The target is the bacterial endoribonuclease YbeY.

Target sequence: MNVFLSDEQDRPVDAVSLRNFAVRVLEEEGYAADTELAVVLVGAKQMTDYNERFMDRKGPTDVLAFPIEDLVAGSAPRRLRDEPPVALGDVFLCPEEIEARARAEGFVYDDFLHLLLAHGILHLLGYDHDDDTTADAMEKREDELLALIGRSLG

Starting binder: MILKPKQFKFKSDEEPPVELIVNIYPIKKKGEPFYVVIIIVDSDEGVKTEPILFNEEQIKEFIKFLEGQ

Predicted starting complex, target first:
Amino acid sequence: MNVFLSDEQDRPVDAVSLRNFAVRVLEEEGYAADTELAVVLVGAKQMTDYNERFMDRKGPTDVLAFPIEDLVAGSAPRRLRDEPPVALGDVFLCPEEIEARARAEGFVYDDFLHLLLAHGILHLLGYDHDDDTTADAMEKREDELLALIGRSLG
Amino acid sequence: MILKPKQFKFKSDEEPPVELIVNIYPIKKKGEPFYVVIIIVDSDEGVKTEPILFNEEQIKEFIKFLEGQ
Repeated sequence: MNVFLSDEQDRPVDAVSLRNFAVRVLEEEGYAADTELAVVLVGAKQMTDYNERFMDRKGPTDVLAFPIEDLVAGSAPRRLRDEPPVALGDVFLCPEEIEARARAEGFVYDDFLHLLLAHGILHLLGYDHDDDTTADAMEKREDELLALIGRSLG
Repeated sequence: MILKPKQFKFKSDEEPPVELIVNIYPIKKKGEPFYVVIIIVDSDEGVKTEPILFNEEQIKEFIKFLEGQ
């Protein structure tokens, strides 16, 4: 897996654990070993700027996802040997916002950070939560993936 | 013009090499076409990113520059 992780903010983060979890998520979802993903950790000021400029929304948010591919959840594309690597897109995370929301919800920060990384990746893979059925399926998958690394939100 | 997200990759001849990745995401702002361009540089100093917002005219100007230069 070619996971490009950039830490562009000041809060402590176990970047190795996050990168390894991103790799594990892509493997469990059936993606080839040369699949590409960018993960960018940004501060609240920078995330506010991106959320306003790119999404026309005020304030910071915890995660933004930009999919390159039009993928279907649970249906990783089969690759022939000569095909180029699949590039999934970009996931932006804001550890400051994630920590604040973890505190408000009573979650352990590092577990919630990993969950939201999985959440962002699943969006790139074609999962959504537009109705109750898809939301339940996505949440279940997030919990399953988090459990693979011995984590849960309670 | 650009209807779907696209990626361009370039790897330099340097030692160690530098990889440039450019992801382009078409969006709409108030009904008008814009592009989020996310530049990723992977080097021995680590991974750095820079997202940039372009309108349609700015993308066209950049294409003309590359083709006419």

Every structure and every verdict on binding here is a prediction from a modeled interface, not a measurement.

The first design changes the starting binder with K9R, N23D, P51I and I52P. Binder K9 forms a salt bridge with target E36, N23 hydrogen-bonds to target D90, P51 rests against target Y50, F54 and F92, and I52 grazes target R53. Computed binding goes down sharply, and the start remains the incumbent. No reliable bound arrangement emerges. An aspartate facing target D90 may be repelled, and a new proline may distort the binder's fourth strand.

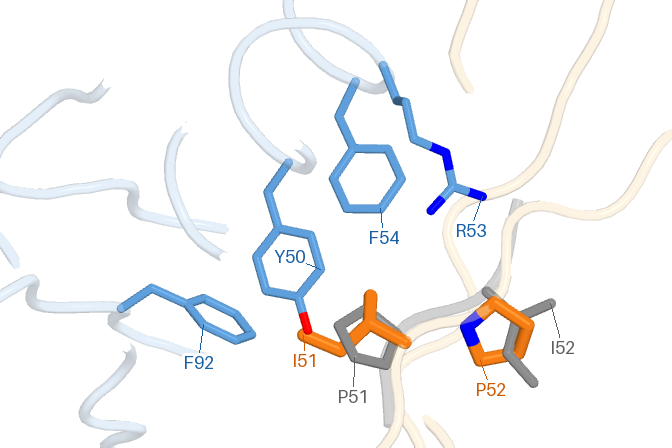
P51I and I52P near target Y50, R53, F54 and F92, with old side chains in gray, new ones in orange and target residues in blue. The close-ups each come from a single predicted structure, whose polar contacts are dashed; the text counts only contacts that most of the models share.

K48R alters a fourth-strand lysine that only brushes target S6 and E8. The change is expected to help, and this design becomes the incumbent. The arginine touches the same residues just as lightly, while binder N23 loses its packing against target I68, so the contacts do not explain the gain.

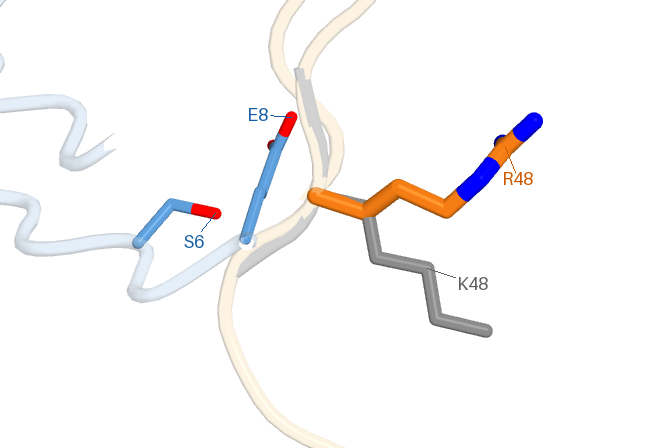
K48R beside target S6 and E8.

Next come E19D, K28E, D42E and L53E. Binder E19 and K28 graze target F4 and D56 respectively, while D42 lies against target F4 and L53 against target F54. This is expected to be a much weaker binder. Positions 19 and 28 lose contact, and binder E42 still meets target F4. Binder E53 trades the aromatic contact for a salt bridge with target R53, and binder K29 loses its bridge to target D56. The new charge pair probably cannot repay those losses.

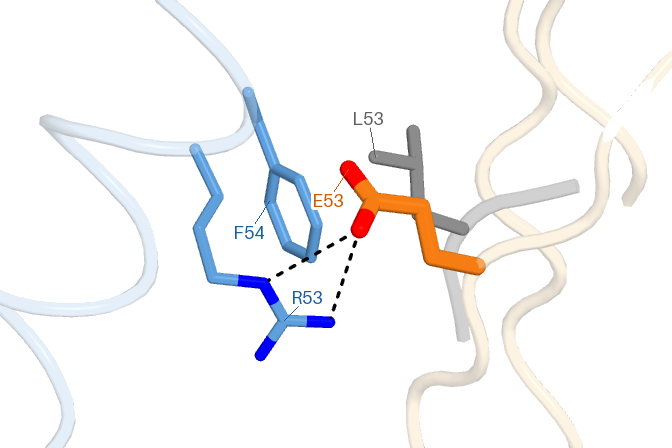
L53E beside target R53 and F54.

P5V replaces a loop proline that leans on target I68. Computed binding falls steeply. The valine makes no lasting contact, although binder K6 and N23 now reach target I68. Proline's rigid ring may hold this loop in a shape that valine cannot maintain.

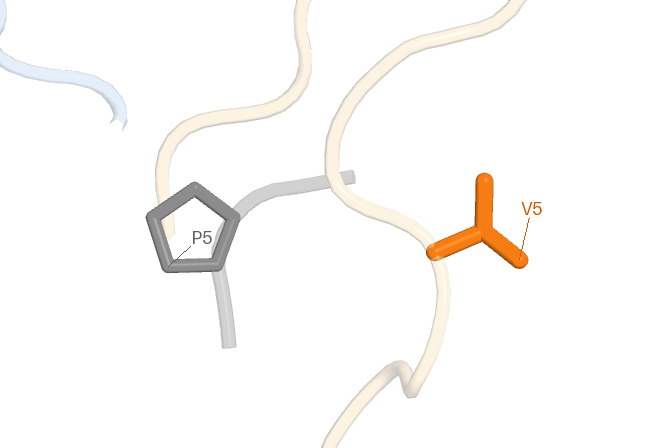
P5V, with the old binder laid onto the new pose and no target residue close enough to draw.

K60E reverses a charge on the binder's helix, at a position with no stable target contact. Predicted binding is about the same, and the incumbent stays. The glutamate also stays clear of the target, which likely explains the indifference.

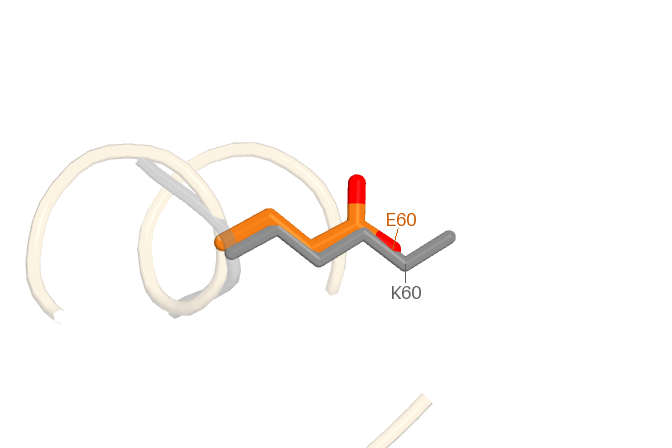
K60E, with no target residue near enough to show.

Another design combines E19K, Y25F, I27M and R48M. Binder Y25, on the second strand, nestles against target F66, P67, I68 and D90, hydrogen-bonding to the backbone of F66 and D90 and to the D90 side chain. Binder I27 contacts target F54, while binder E19 and R48 touch the target only lightly. Together the changes are expected to hurt badly. Binder F25 keeps most of the packing but none of the hydrogen bonds, the other new residues make only glancing contacts, and binder K29 loses its polar links to target R53 and D56. The missing tyrosine hydroxyl is a plausible cause, though it is not tested alone.

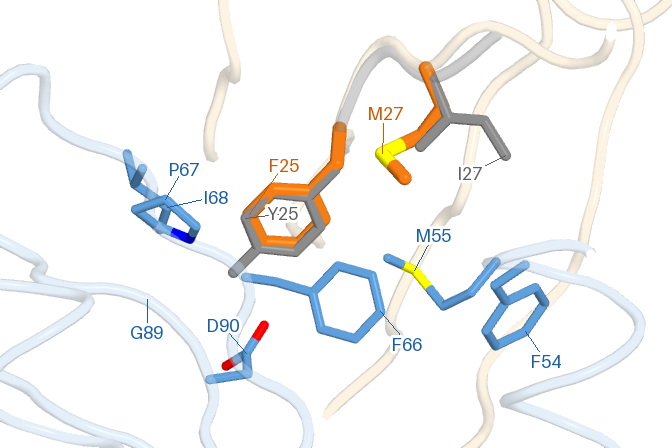
Y25F and I27M among target F54, M55, F66, P67, I68 and D90.

T49V changes a fourth-strand threonine that touches target V40 and hydrogen-bonds to target E8 through both backbone and side chain. Computed binding holds roughly level, so the incumbent keeps threonine. The similarly sized valine retains the backbone bond and packs against target V40 and F92. Added nonpolar contact may offset the lost side-chain bond.

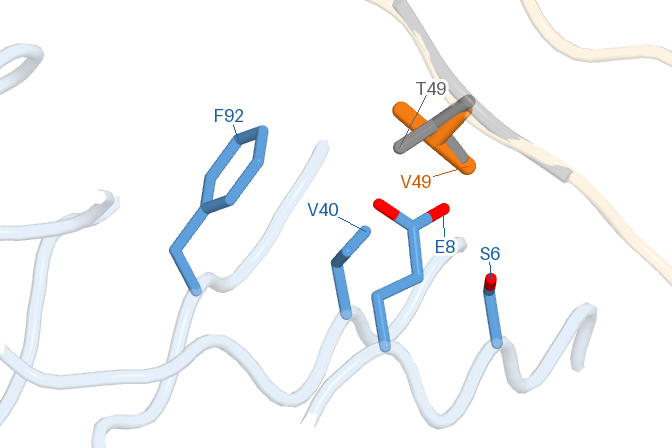
T49V with target S6, E8, V40 and F92.

K9R, I27M, K29Q and I38E are made together. Binder K9 and K29 pair with target E36 and D56 respectively, I27 meets target F54, and I38, on the third strand, sits against target F66, D90 and F92. A far weaker binder is expected. No dependable complex is modeled. Glutamate at position 38 would put a charge among aromatic rings and beside target D90, a likely penalty, though the other changes may contribute.

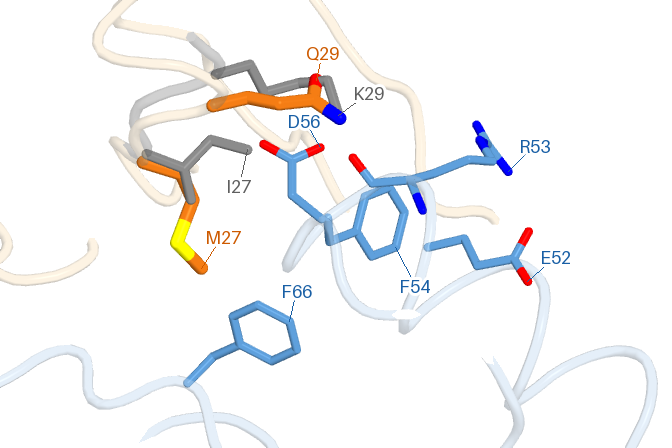
K29Q and I27M laid onto the earlier design's pose, near target E52, R53, F54, D56 and F66.

The next design carries D42L, V47A, T49I and L53D. Binder V47 lies along target F4, L5 and S6, with a backbone hydrogen bond to S6. Binder D42 touches target F4, T49 bonds to target E8, and L53 covers target F54. Computed binding drops a long way. Binder L42 still touches target F4, but A47 keeps only its backbone bond, and I49 meets target S6 and V40 without bonding to E8. Binder D53 leaves target F54 for a salt bridge with target R53, and binder K29 again loses target D56. The fourth strand seems to lose its grip at several points.

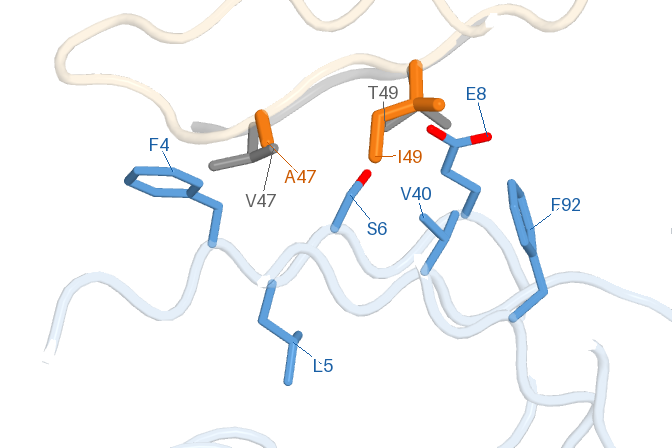
T49I and V47A along target F4, L5, S6, E8, V40 and F92.

Y25H, D42E, T49F and P51L alter the tyrosine bonded to target F66 and D90, the aspartate on target F4, the threonine at target E8 and the proline among target Y50, F54 and F92. The set is expected to hurt greatly. The binder finds no convincing placement. Histidine may be too short to reproduce tyrosine's bonds, and the larger residues at 49 and 51 may crowd the interface.

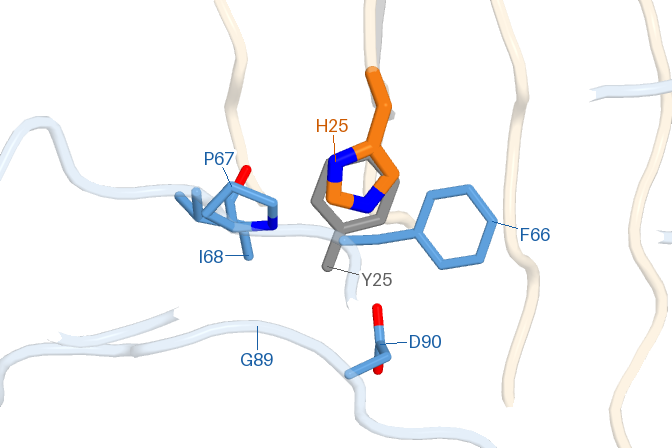
Y25H with target F66, P67, I68, G89 and D90.

K4R, Q7R, E19L and I38V follow. Binder K4 has no lasting contact, Q7 rests on target I68, E19 grazes target F4, and I38 sits against target F66, D90 and F92. Computed binding goes up, and all four changes join K48R in the new incumbent. Binder R7 forms a salt bridge with target E36 and lies against target I68 and A87, while L19 packs against target F4. Binder V38 keeps target D90 and F92 but not F66, and binder R4 stays out of contact. The added charge pair and a nonpolar partner for the phenylalanine ring are plausible sources of the gain, but neither is isolated.

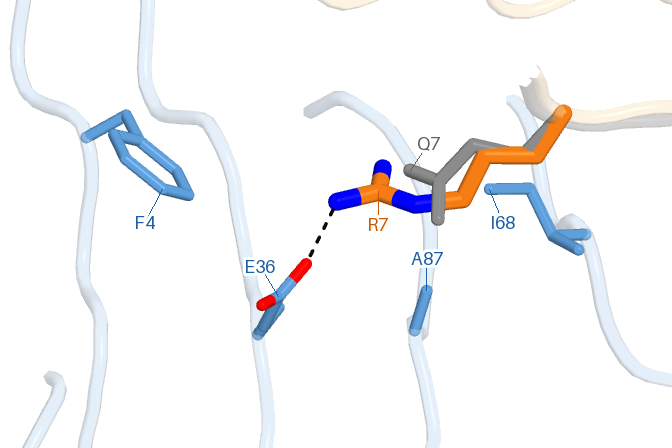
Q7R with target F4, E36, I68 and A87.

F34M replaces a third-strand phenylalanine that makes no consistent target contact. It is expected to make little difference and is not carried forward. Methionine does not engage the target either, and a new hydrogen bond from binder K29 to the backbone of target E52 apparently adds little.

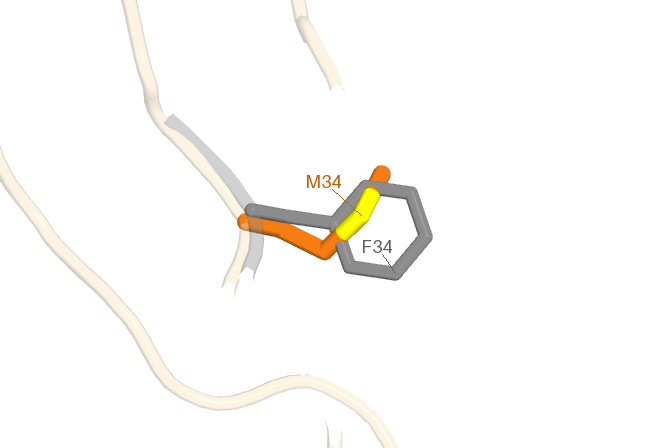
F34M, with no target residue within drawing range.

Y25L, V38A, R48L and P51I come as a group. Binder Y25 bonds to target F66 and D90, V38 touches target D90 and F92, R48 brushes target S6 and E8, and P51 meets target Y50, F54 and F92. The result is expected to bind much more weakly. With no trustworthy complex, the new contacts are unknown. Leucine cannot make tyrosine's side-chain hydrogen bonds, and alanine may leave a gap where valine was sufficient.

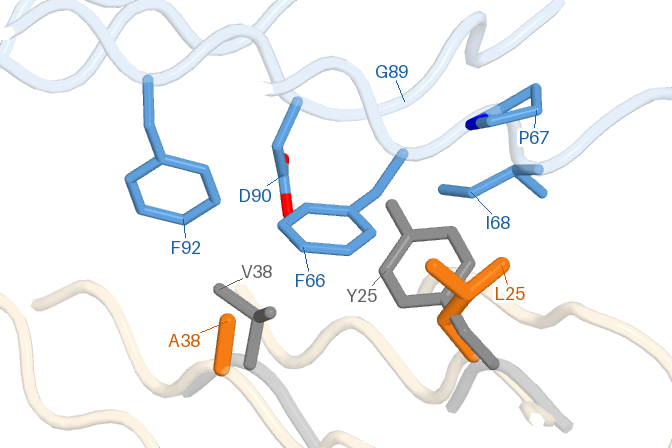
Y25L and V38A near target F66, P67, I68, D90 and F92.

In the design with I21A, D42E, R48P and T49Y, the outgoing I21 and D42 both contact target F4, R48 skims target S6 and E8, and T49 bonds to target E8. Computed binding goes down. Binder A21 and Y49 make no stable contact, and binder L19 and V47 slip off target F4, although E42 stays on it. Binder P48 settles against target S6, E8 and V40, I40 reaches target F4, and E50 bonds to target Y50. This suggests that the fourth strand shifts, with new contacts only partly replacing the old.

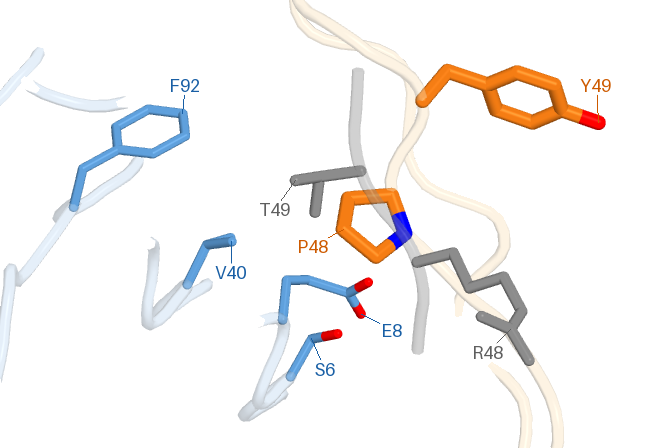
R48P and T49Y with target S6, E8, V40 and F92.

D13E lengthens an acidic binder loop residue that has no persistent contact with the target. Predicted binding is essentially unchanged, and the incumbent stands. The glutamate finds no partner either, so this conservative swap probably leaves the interface alone.

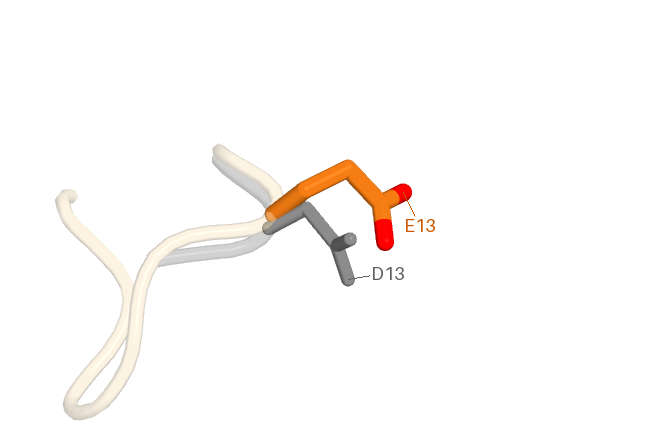
D13E, with no target residue close enough to appear.

N23F replaces the second-strand asparagine that touches target I68 and hydrogen-bonds to target D90. This single change is expected to hurt severely. No reliable binding pose is found. The ring cannot supply the hydrogen bond and may be too large for the site. The earlier design containing N23D also removed the donor, which fits a need for one facing target D90.

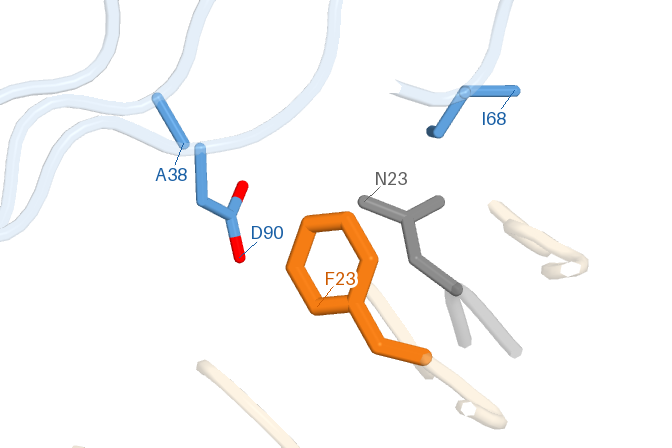
N23F with target A38, I68 and D90.

The best design overall carries K4R, Q7R, E19L, I38V and K48R. It is expected to be a much stronger binder than the start, and its interface is modeled with confidence.

Its sequence: MILRPKRFKFKSDEEPPVLLIVNIYPIKKKGEPFYVVVIIVDSDEGVRTEPILFNEEQIKEFIKFLEGQ

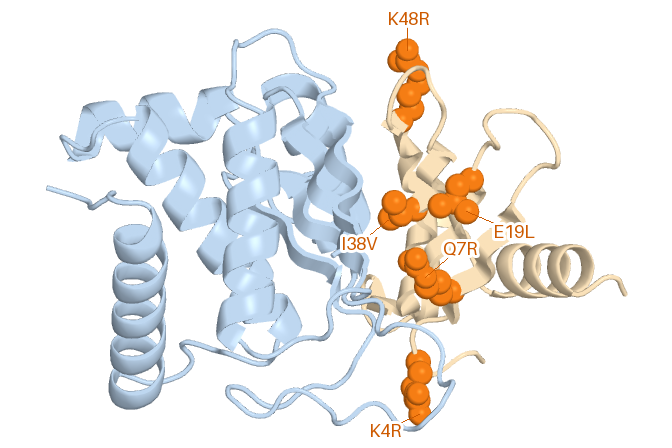
The whole final complex, with the target in pale blue, the binder in pale orange and side chains that differ from the start as orange spheres.

The predictions favor a binder that offers hydrogen-bond donors to target D90 and covers the surrounding nonpolar surface. That means asparagine at binder position 23 and tyrosine at 25, whose ring also lies against target F66, P67 and I68. Proline is favored at binder position 5, beside target I68. Single changes support binder P5 and N23, whereas the case for Y25 rests on grouped changes.

The target's aromatic rings are best served mainly by aliphatic side chains: binder L19, I21 and V47 on target F4, binder I27, V36, P51 and L53 on target F54, and valine or isoleucine at binder position 38 on target F92. Binder positions 47 and 49 also make backbone bonds to target S6 and E8, and 49 accepts threonine or valine about equally. Positive charges complete the modeled interface, with binder R7 and K9 facing target E36 and binder K29 facing target D56. Arginine is preferred to lysine at 48, for no evident reason.

The predictions argue against valine at 5 and phenylalanine at 23. Less certainly, because the changes came in groups, they disfavor acids at 23, 38 or 53, alanine at 21, 38 or 47, bulky residues at 49, and replacing binder Y25 or P51. The changes tried at binder positions 13, 34 and 60, away from target contact, leave computed binding about where it was.